Designing an antibody Fv against an XRE-family helix-turn-helix domain

The starting design is an antibody Fv that sits mainly against the C-terminal part of its target, the XRE-family helix-turn-helix domain of a DNA-binding transcriptional regulator from Bacteroidota. All structures and effects on binding described here come from computation, not experiment.

Target: MNRIRVVLAELNVKNKWLADKLGKNQATVSQWCNNARQPSVETLFDIAEVLEVDVRMLLVSSKENG

Starting design: VH: QVQLVQSGAEVKKPGSSVKVSCKASGGTISFNLVSWVRQAPGQGLEWMGWIFAFFDYANYAQKFQGRVIITADESSNTAYMELNSLKSEDTAVYYCAKGPDYDSSYRRRPLTQEFAIWGQGTMVTVSS VL: DIVLTQTPLSLPVSLGDQASISCRSSQSPLDSNGKLYLHWYLQKPGQSPKLLIYKDSNRASGVPDRFSGSGSGTDFTLKISRVEAEDLGVYFCSQSRGWRSVTFGAGTKLELK

Computed backbone of the complex, before any changes:
């Protein structure tokens, strides 16, 4: 459903780093990465801001949808 | 190359509503924020809110919360701003605006609100 | 949330002058990644605003190099090295804390003496 794991891997970013930047615990980020839990729309915007990516990349590939 | 074309000027009575349209050509509205900004005669610019059509998600300035509804229709490539319970103080030019369209492969592009593209503006006059 | 204070509100000039416009923010528009989300627009009479400078110092497409932006912390400046007639109008600074709200300064009118 979300592509957070894929984007973190492409950026060589650890779950802990993202958790710290967002003020979340690492378990929450792990749950997003496993698609066991989905972030809210506002949290997706925050993730995209912190990672400096287009928020659409958290759901779709940058090369497949403009 | 993206252009934003807005609906025509309107004259409204206090207490009524107005809905302004903003149609894009040369690109889609779906992939970035479409914002609405107004300017009363002789005054500065005031941001009202935006819509991200991809999520069908709108965000509003606190001043307008409860009075403004921003929507989008992806099939017609058109954003809308509806302002309710109009007062004479709502007399203004209403603009839609968006950031530049970037290549989808540009993965280090967070959402920003540098308005590179503006509609021509829609004058809304509220008078009795 | 962030209040932008522009000075001066009116700046009379002669053509060929250097002009400098200040924008002070109540909080830094710096994001967690070190980017300054402060922008400048020019609005000519009867026209929509046009983006001049984005993210502090980057010129928008087609903007002449006589326009430059700079700043740090909460203090930002737009400079015009040699004012031309096409530069007359109202200049607005703006901030956009990422995806959240946008605010504008009150504007600075650049006008002939």
């Amino acid at each position: 459903m979300n592509r957070i794991r894929v984007v973190l891997a492409e950026l060589n970013v650890k779950n802990k780093w993202l958790a710290d930047k967002l003020g979340k615990n690492q378990a929450t980020v792990s749950q997003w990465c496993n698609n066991a839990r989905q972030p809210s729309v506002e949290t997706l915007f925050d993730i995209a801001e912190v990672l400096e990516v287009d928020v659409r990349m958290l759901l779709v590939s940058s090369k497949e949808n403009g | 190359q993206v252009q934003l074309v807005q609906s025509g000027a309107e004259v409204k009575k206090p207490g009524s509503s107005v809905k302004v349209s903003c149609k894009a050509s040369g690109g889609t509205i779906s992939f970035n924020l479409v914002s609405w900004v107004r300017q009363a005669p002789g005054q500065g610019l005031e941001w009202m809110g935006w819509i991200f059509a991809f999520f069908d998600y709108a965000n509003y300035a606190q001043k307008f919360q409860g009075r403004v509804i921003i929507t989008a229709d992806e099939s017609s490539n058109t954003a809308y701003m509806e302002l309710n319970s109009l007062k004479s103080e709502d007399t203004a030019v209403y603009y839609c605006a968006k950031g530049p369209d970037y290549d989808s492969s540009y993965r280090r592009r967070p959402l920003t609100q540098e308005f590179a593209i503006w509609g021509q503006g829609t004058m809304v006059t509220v008078s009795s | 949330d962030i209040v932008l204070t522009q000075t001066p509100l009116s700046l009379p000039v002669s053509l060929g002058d250097q002009a400098s416009i200040s924008c002070r923010s109540s909080q830094s528009p710096l994001d967690s990644n070190g980017k300054l989300y402060l922008h400048w627009y020019l609005q000519k009479p009867g026209q929509s605003p046009k983006l001049l400078i984005y993210k502090d110092s980057n010129r928008a497409s087609g903007v002449p190099d006589r326009f430059s932006g700079s700043g740090s912390g909460t203090d930002f400046t737009l400079k015009i090295s040699r004012v031309e007639a096409e530069d007359l109008g109202v200049y607005f600074c703006s901030q956009s804390r990422g995806w959240r709200s946008v605010t504008f300064g009150a504007g600075t009118k650049l006008e002939l003496k």

Numbering runs sequentially along each chain. Binder residues are marked VH or VL, and unmarked residues belong to the target.

VH Trp50, Phe52, Phe55, Tyr57 and Leu111 gather around the target's Phe45, together with VL Trp99. Nearby, VH Phe31 and Phe54 lie against the target's Arg56. The light chain faces an acidic stretch, where VL Arg100 pairs with Asp46 and VL Lys35 with Glu52.

Trial 1. Q: VH Phe52 rests against the target's Phe45 and Val55. What does VH F52L do? A: It is predicted to impair binding severely, and the starting design remains the incumbent. No reliable bound arrangement emerges. Leucine is still hydrophobic, so the size or flat face of the ring probably matters here.

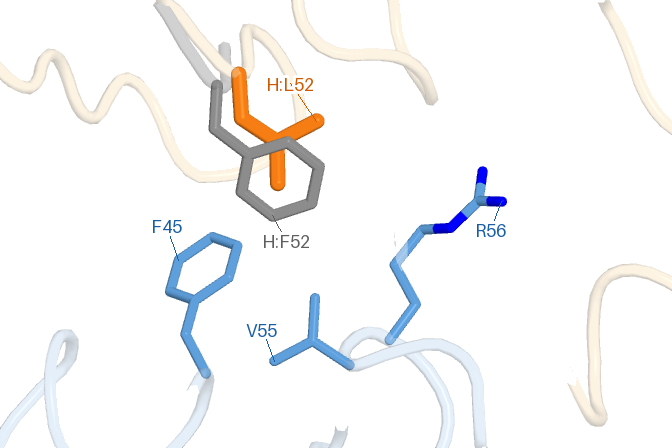
VH F52L beside target Phe45, Val55 and Arg56, with the old side chain gray, the new one orange and target residues blue. These views use one predicted model apiece and draw its polar contacts as dashes; the text follows the consensus of the predictions, so the two can differ.

Trial 2. Q: VH Phe54 lies on Arg56, while VL Arg97 and Gly98 only graze the target's Glu49. How does VH F54L fare together with VL R97K and G98F? A: Computed binding goes down, and the changes are dropped. The variant cannot be placed with confidence. A lost ring against Arg56 or a crowded light-chain loop could be responsible, but neither is tested separately.

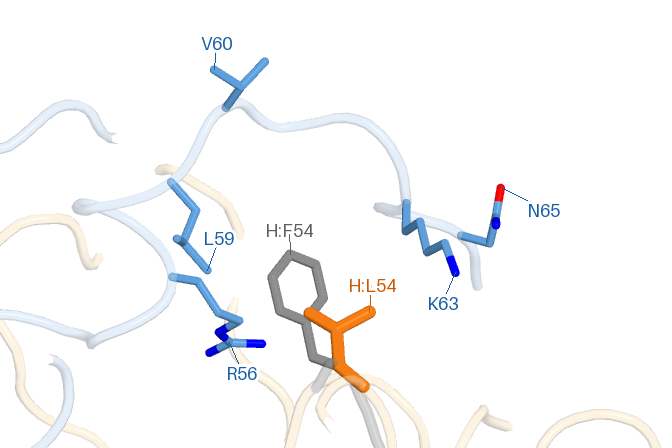
VH F54L near target Arg56, Leu59 and Val60.

Trial 3. Q: VH Phe31 also lies against Arg56. What follows from VH F31D? A: Computed binding is about the same, so the incumbent stays. The aspartate forms a salt bridge and a backbone hydrogen bond with Arg56, and VH Phe52 gains contact with that arginine. Charge pairing may roughly repay the loss of the ring.

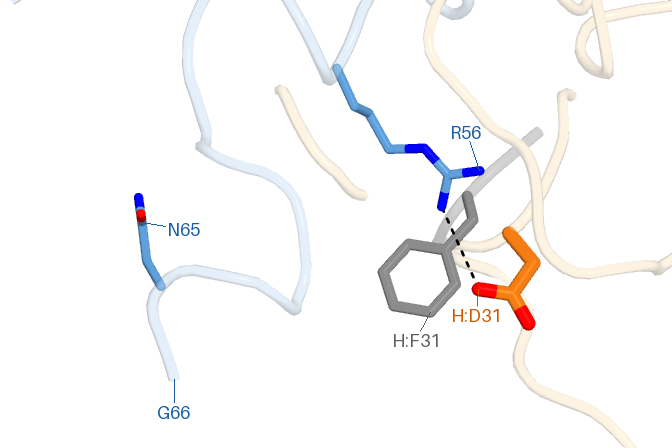
VH F31D with target Arg56, Asn65 and Gly66.

Trial 4. Q: VL Gly98 has only a glancing contact with Glu49. What is the effect of VL G98P? A: The modelled interaction gets much weaker, and glycine stays. There is no dependable complex to inspect. Proline restricts the backbone far more than glycine does, so it may distort the loop that presents VL Trp99 and Arg100.

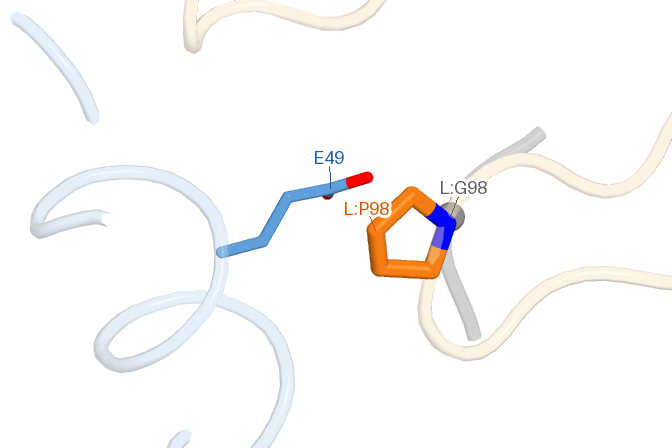
VL G98P laid onto the incumbent's pose, near target Glu49.

Trial 5. Q: VH Leu111 touches Phe45. What happens with VH L111R? A: The change is computed to be strongly unfavorable and is discarded. The binder's position becomes uncertain. Although the target has acidic residues nearby, this spot probably requires a nonpolar side chain, since burying a charge against Phe45 would be costly.

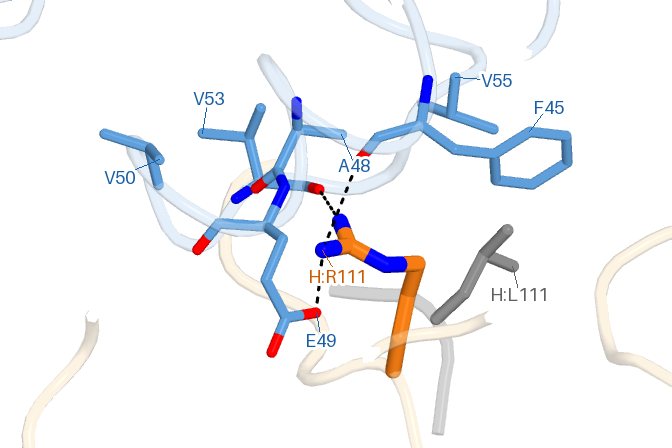
VH L111R among target Phe45, Glu49, Val53 and Val55.

Trial 6. Q: VH Phe52 contacts Phe45 and Val55; VH Tyr57 touches Val41 and Phe45 and hydrogen-bonds to Glu42; VH Arg107 lies on Met57. What do VH F52L, Y57V and R107K do together? A: Computed binding goes down sharply, and the incumbent holds. No trustworthy placement results. VH F52L is very damaging alone and could account for this, leaving the other two changes unjudged.

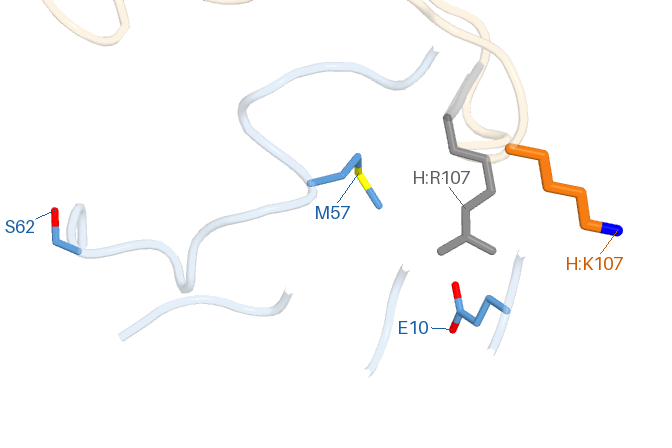
VH R107K with target Glu10, Met57 and Ser62.

Trial 7. Q: VL Asp31 sits close to Glu49. How does VL D31S fare? A: It is predicted to improve binding, and this variant becomes the incumbent. The serine hydrogen-bonds to Glu49. The likely benefit is that a neutral hydrogen-bond donor replaces a negative charge that faced another negative charge.

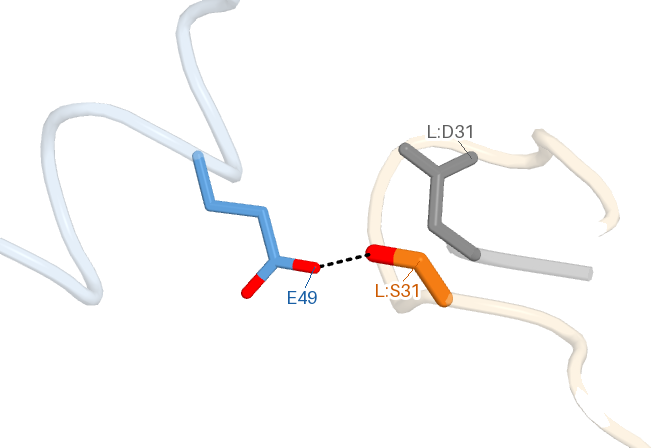
VL D31S beside target Glu49.

Trial 8. Q: In the new incumbent, VH Phe55 contacts Val41, Phe45, Val55 and Leu59, and VH Leu111 contacts Phe45 and Val55. VH Tyr106 lies against Asp54, Arg56, Met57 and Ser62, sharing a main-chain hydrogen bond with Asp54. What comes of VH F55P, Y106D and L111I? A: The modelled interaction gets weaker, and none is kept. The new contacts cannot be assigned reliably. Proline could bend its loop, aspartate could repel Asp54, or isoleucine could fit poorly, but the trial cannot distinguish these.

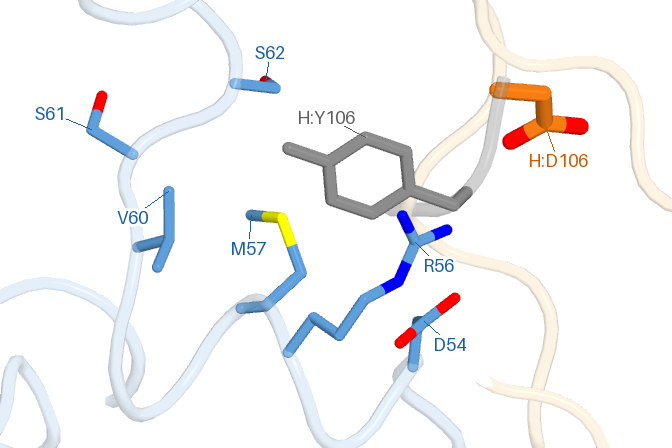
VH Y106D laid onto the incumbent's pose, near target Asp54, Arg56, Met57 and Ser62.

Trial 9. Q: Here VH Arg107 touches Met57, forms a salt bridge with Glu10 and bonds backbone to backbone with Asp54. What does VH R107H do? A: Predicted binding is essentially unchanged, and arginine stays. Of those contacts, histidine keeps only Met57, which suggests that the two polar links add little net benefit.

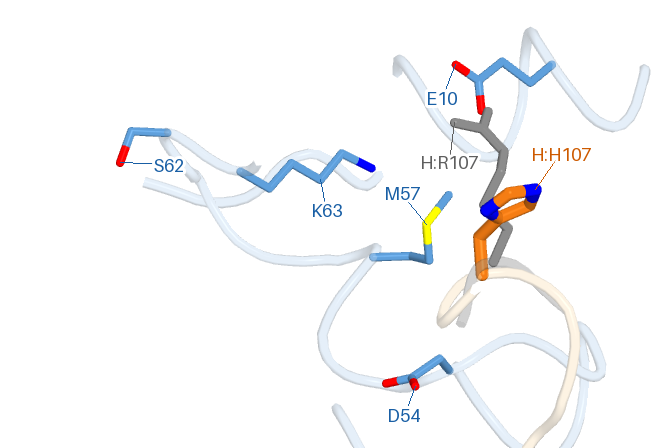
VH R107H with target Glu10, Asp54 and Met57.

Trial 10. Q: VL Ser32 brushes the target's Lys21 and Val50. What is the effect of VL S32T? A: The change is computed to be neutral and is not retained. A backbone hydrogen bond to Lys21 appears, but at the rim of the interface it may do little more than replace a bond to water.

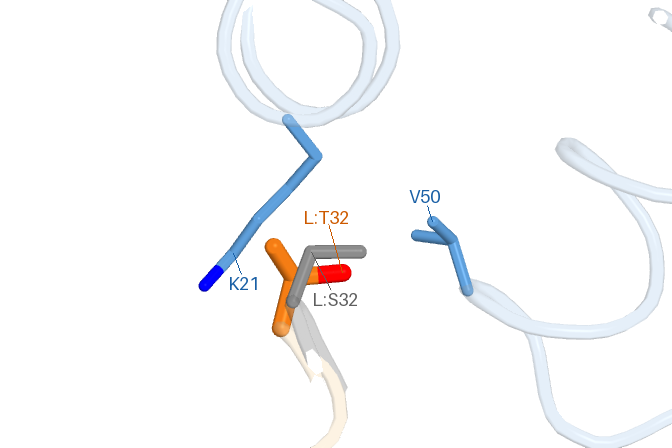
VL S32T near target Lys21 and Val50.

Trial 11. Q: VH Phe55 covers the target's Val41, Phe45, Val55 and Leu59. What happens with VH F55L? A: Computed binding goes up, and the change joins VL D31S in the incumbent. Leucine keeps Phe45 and Leu59 but loses both valines, so the contacts alone do not explain the gain. A smaller nonpolar side chain may simply fit with less strain.

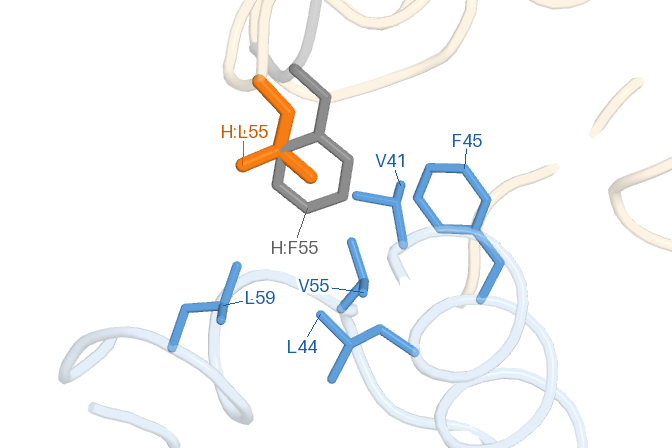
VH F55L among target Val41, Leu44, Phe45, Val55 and Leu59.

Trial 12. Q: In this incumbent, VH Arg107 contacts only Met57. How does VH R107Y fare? A: The modelled interaction is about as strong as before, and the incumbent stays. Tyrosine lies against Glu10, Val53 and Met57, hydrogen-bonds to Glu10 and pairs its backbone with that of Asp54. VL Ser32 also gains a backbone hydrogen bond to Lys21. The added contacts bring no clear predicted advantage, so this position appears tolerant.

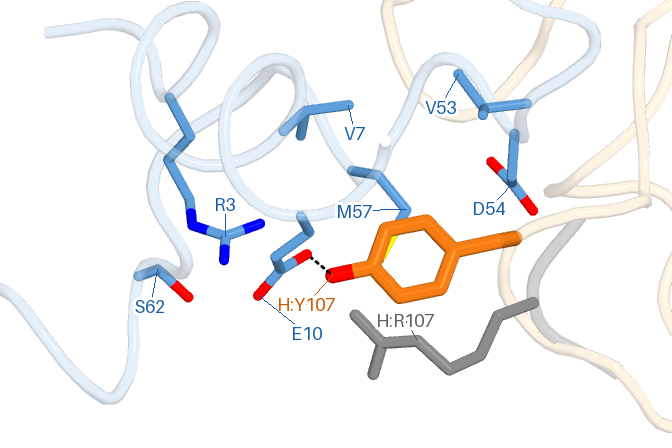
VH R107Y with target Glu10, Val53, Asp54 and Met57.

Trial 13. Q: VH Phe31 still rests on Arg56. What does VH F31D do now that VL D31S and VH F55L are present? A: Computed binding again holds level, and the change is not adopted. The salt bridge and backbone hydrogen bond to Arg56 reappear. VH Leu33 gains contact with Phe45, VH Phe52 with Arg56 and VH Phe54 with Val60, while VH Tyr57 leaves Phe45. These gains and losses may cancel.

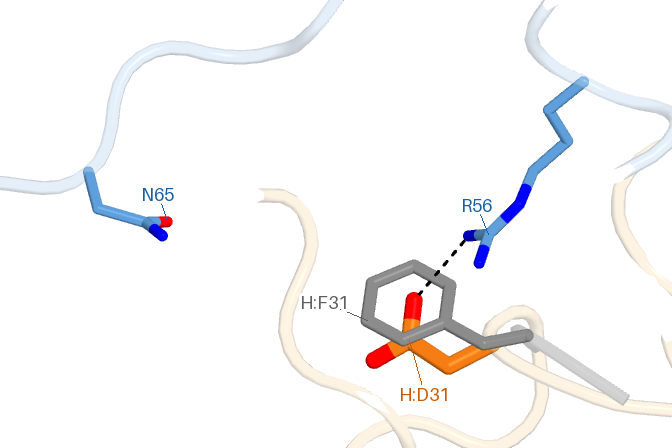
VH F31D beside target Arg56 and Asn65.

Trial 14. Q: VH Phe52 sits on Phe45 and Val55, VH Arg108 hydrogen-bonds to the backbone of Leu51, and VL Tyr37 just reaches Glu49. What follows from VH F52P and R108S with VL Y37K? A: The set is predicted to impair binding greatly and is rejected. No convincing complex is obtained. Losing the VH Phe52 ring is a plausible cause, given trial 1, although the other changes may contribute.

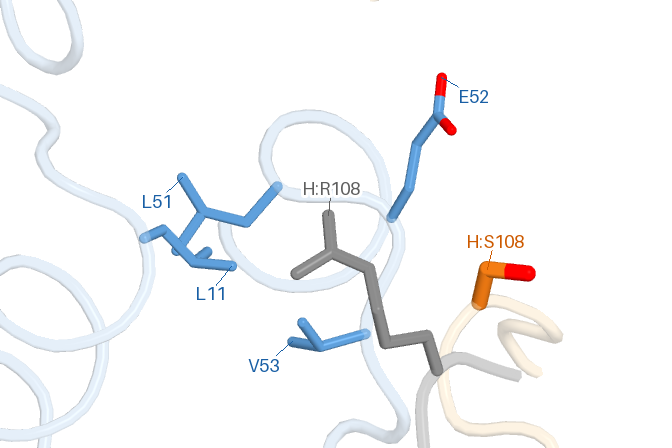
VH R108S near target Leu11, Leu51, Glu52 and Val53.

Trial 15. Q: VH Asn32 has no persistent contact with the target. What does VH N32H do? A: Computed binding hardly moves, and asparagine stays. Histidine likewise finds no lasting partner, which probably explains the indifference. VH Tyr57 loses its contact with Phae45 at no evident cost.

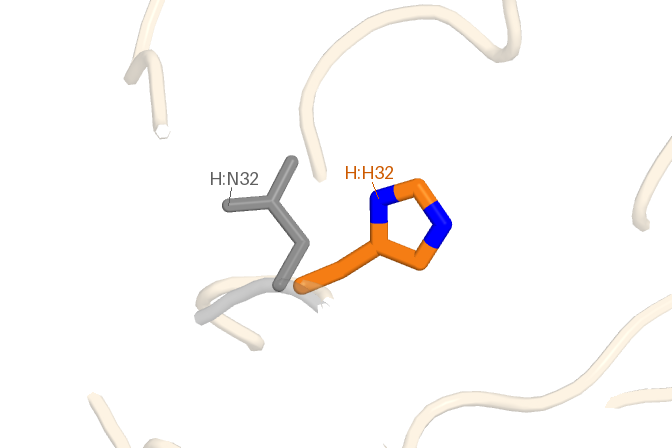
VH N32H, with no target residue close enough to draw.

Trial 16. Q: VH Phe31 touches Arg56, VH Arg107 touches Met57, and VL Pro29 makes no consistent target contact. What do VH F31D and R107Y do together with VL P29H? A: The modelled interaction gets much stronger, and all three enter the incumbent. VH Asp31 forms its salt bridge and backbone hydrogen bond with Arg56. VH Tyr107 now lies across Asp54, Arg56, Met57 and Val60, with a main-chain hydrogen bond to Asp54, while VL His29 has no regular target partner. VH Phe52 gains Arg56, VH Phe54 gains Val60 and VH Arg108 gains Met57, but VL Ser31 and Asn33 lose their hydrogen bonds to the target's Glu49. Each VH change is neutral alone, so the two may cooperate around Arg56. However, VL P29H is never tested separately and could act through loop shape, so the credit belongs to the combination.

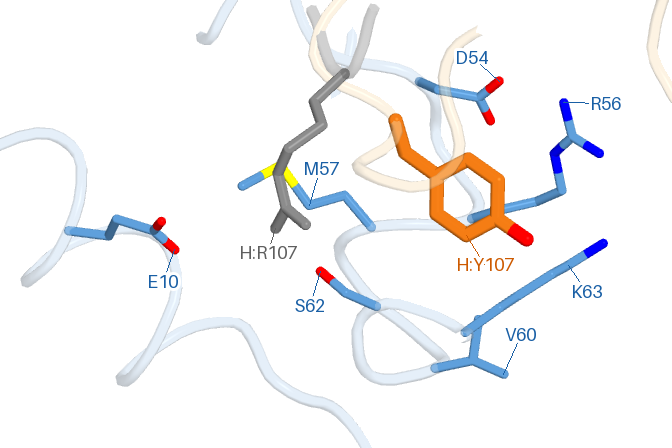
VH R107Y with target Asp54, Arg56, Met57 and Val60.

The best design overall is that of trial 16, which carries VH F31D, F55L and R107Y with VL P29H and D31S. Its predicted binding is far stronger than that of the starting design, and its interface is modelled with confidence.

Final design: VH: QVQLVQSGAEVKKPGSSVKVSCKASGGTISDNLVSWVRQAPGQGLEWMGWIFAFLDYANYAQKFQGRVIITADESSNTAYMELNSLKSEDTAVYYCAKGPDYDSSYYRRPLTQEFAIWGQGTMVTVSS VL: DIVLTQTPLSLPVSLGDQASISCRSSQSHLSSNGKLYLHWYLQKPGQSPKLLIYKDSNRASGVPDRFSGSGSGTDFTLKISRVEAEDLGVYFCSQSRGWRSVTFGAGTKLELK

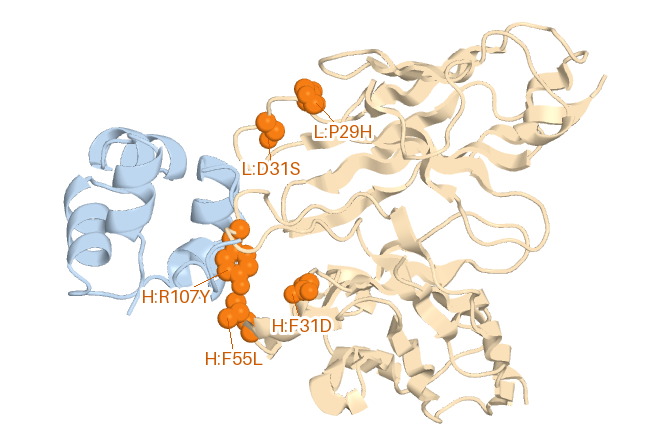
The final complex, with the target pale blue, the binder pale orange and side chains that differ from the start shown as orange spheres.

The predictions favor a binder that covers the target's Phe45, Val55 and Leu59 with well-fitted nonpolar side chains. Alongside VH Trp50, that means an aromatic ring at VH position 52 but leucine in preference to phenylalanine at VH position 55. The same substitution has opposite computed effects at these two sites.

Around Asp54, Arg56 and Met57, the favored arrangement has aspartate at VH position 31, phenylalanine at VH position 54 and tyrosine at VH position 107, with the backbones of VH Tyr107 and Arg109 bonded to that of the target's Asp54. The aspartate and tyrosine show a predicted gain only together and in the company of VL His29.

Along the acidic stretch, the predictions favor hydrogen-bond donors and positive charges: VH Tyr57 at Glu42, VL Trp99 and VL Arg100 at Asp46, and VL Lys35 at Glu52, with neutral serine at VL position 31. They argue against a negative charge beside Glu49, arginine in place of VH Leu111, proline in place of VL Gly98 and loss of the VH Phe52 ring.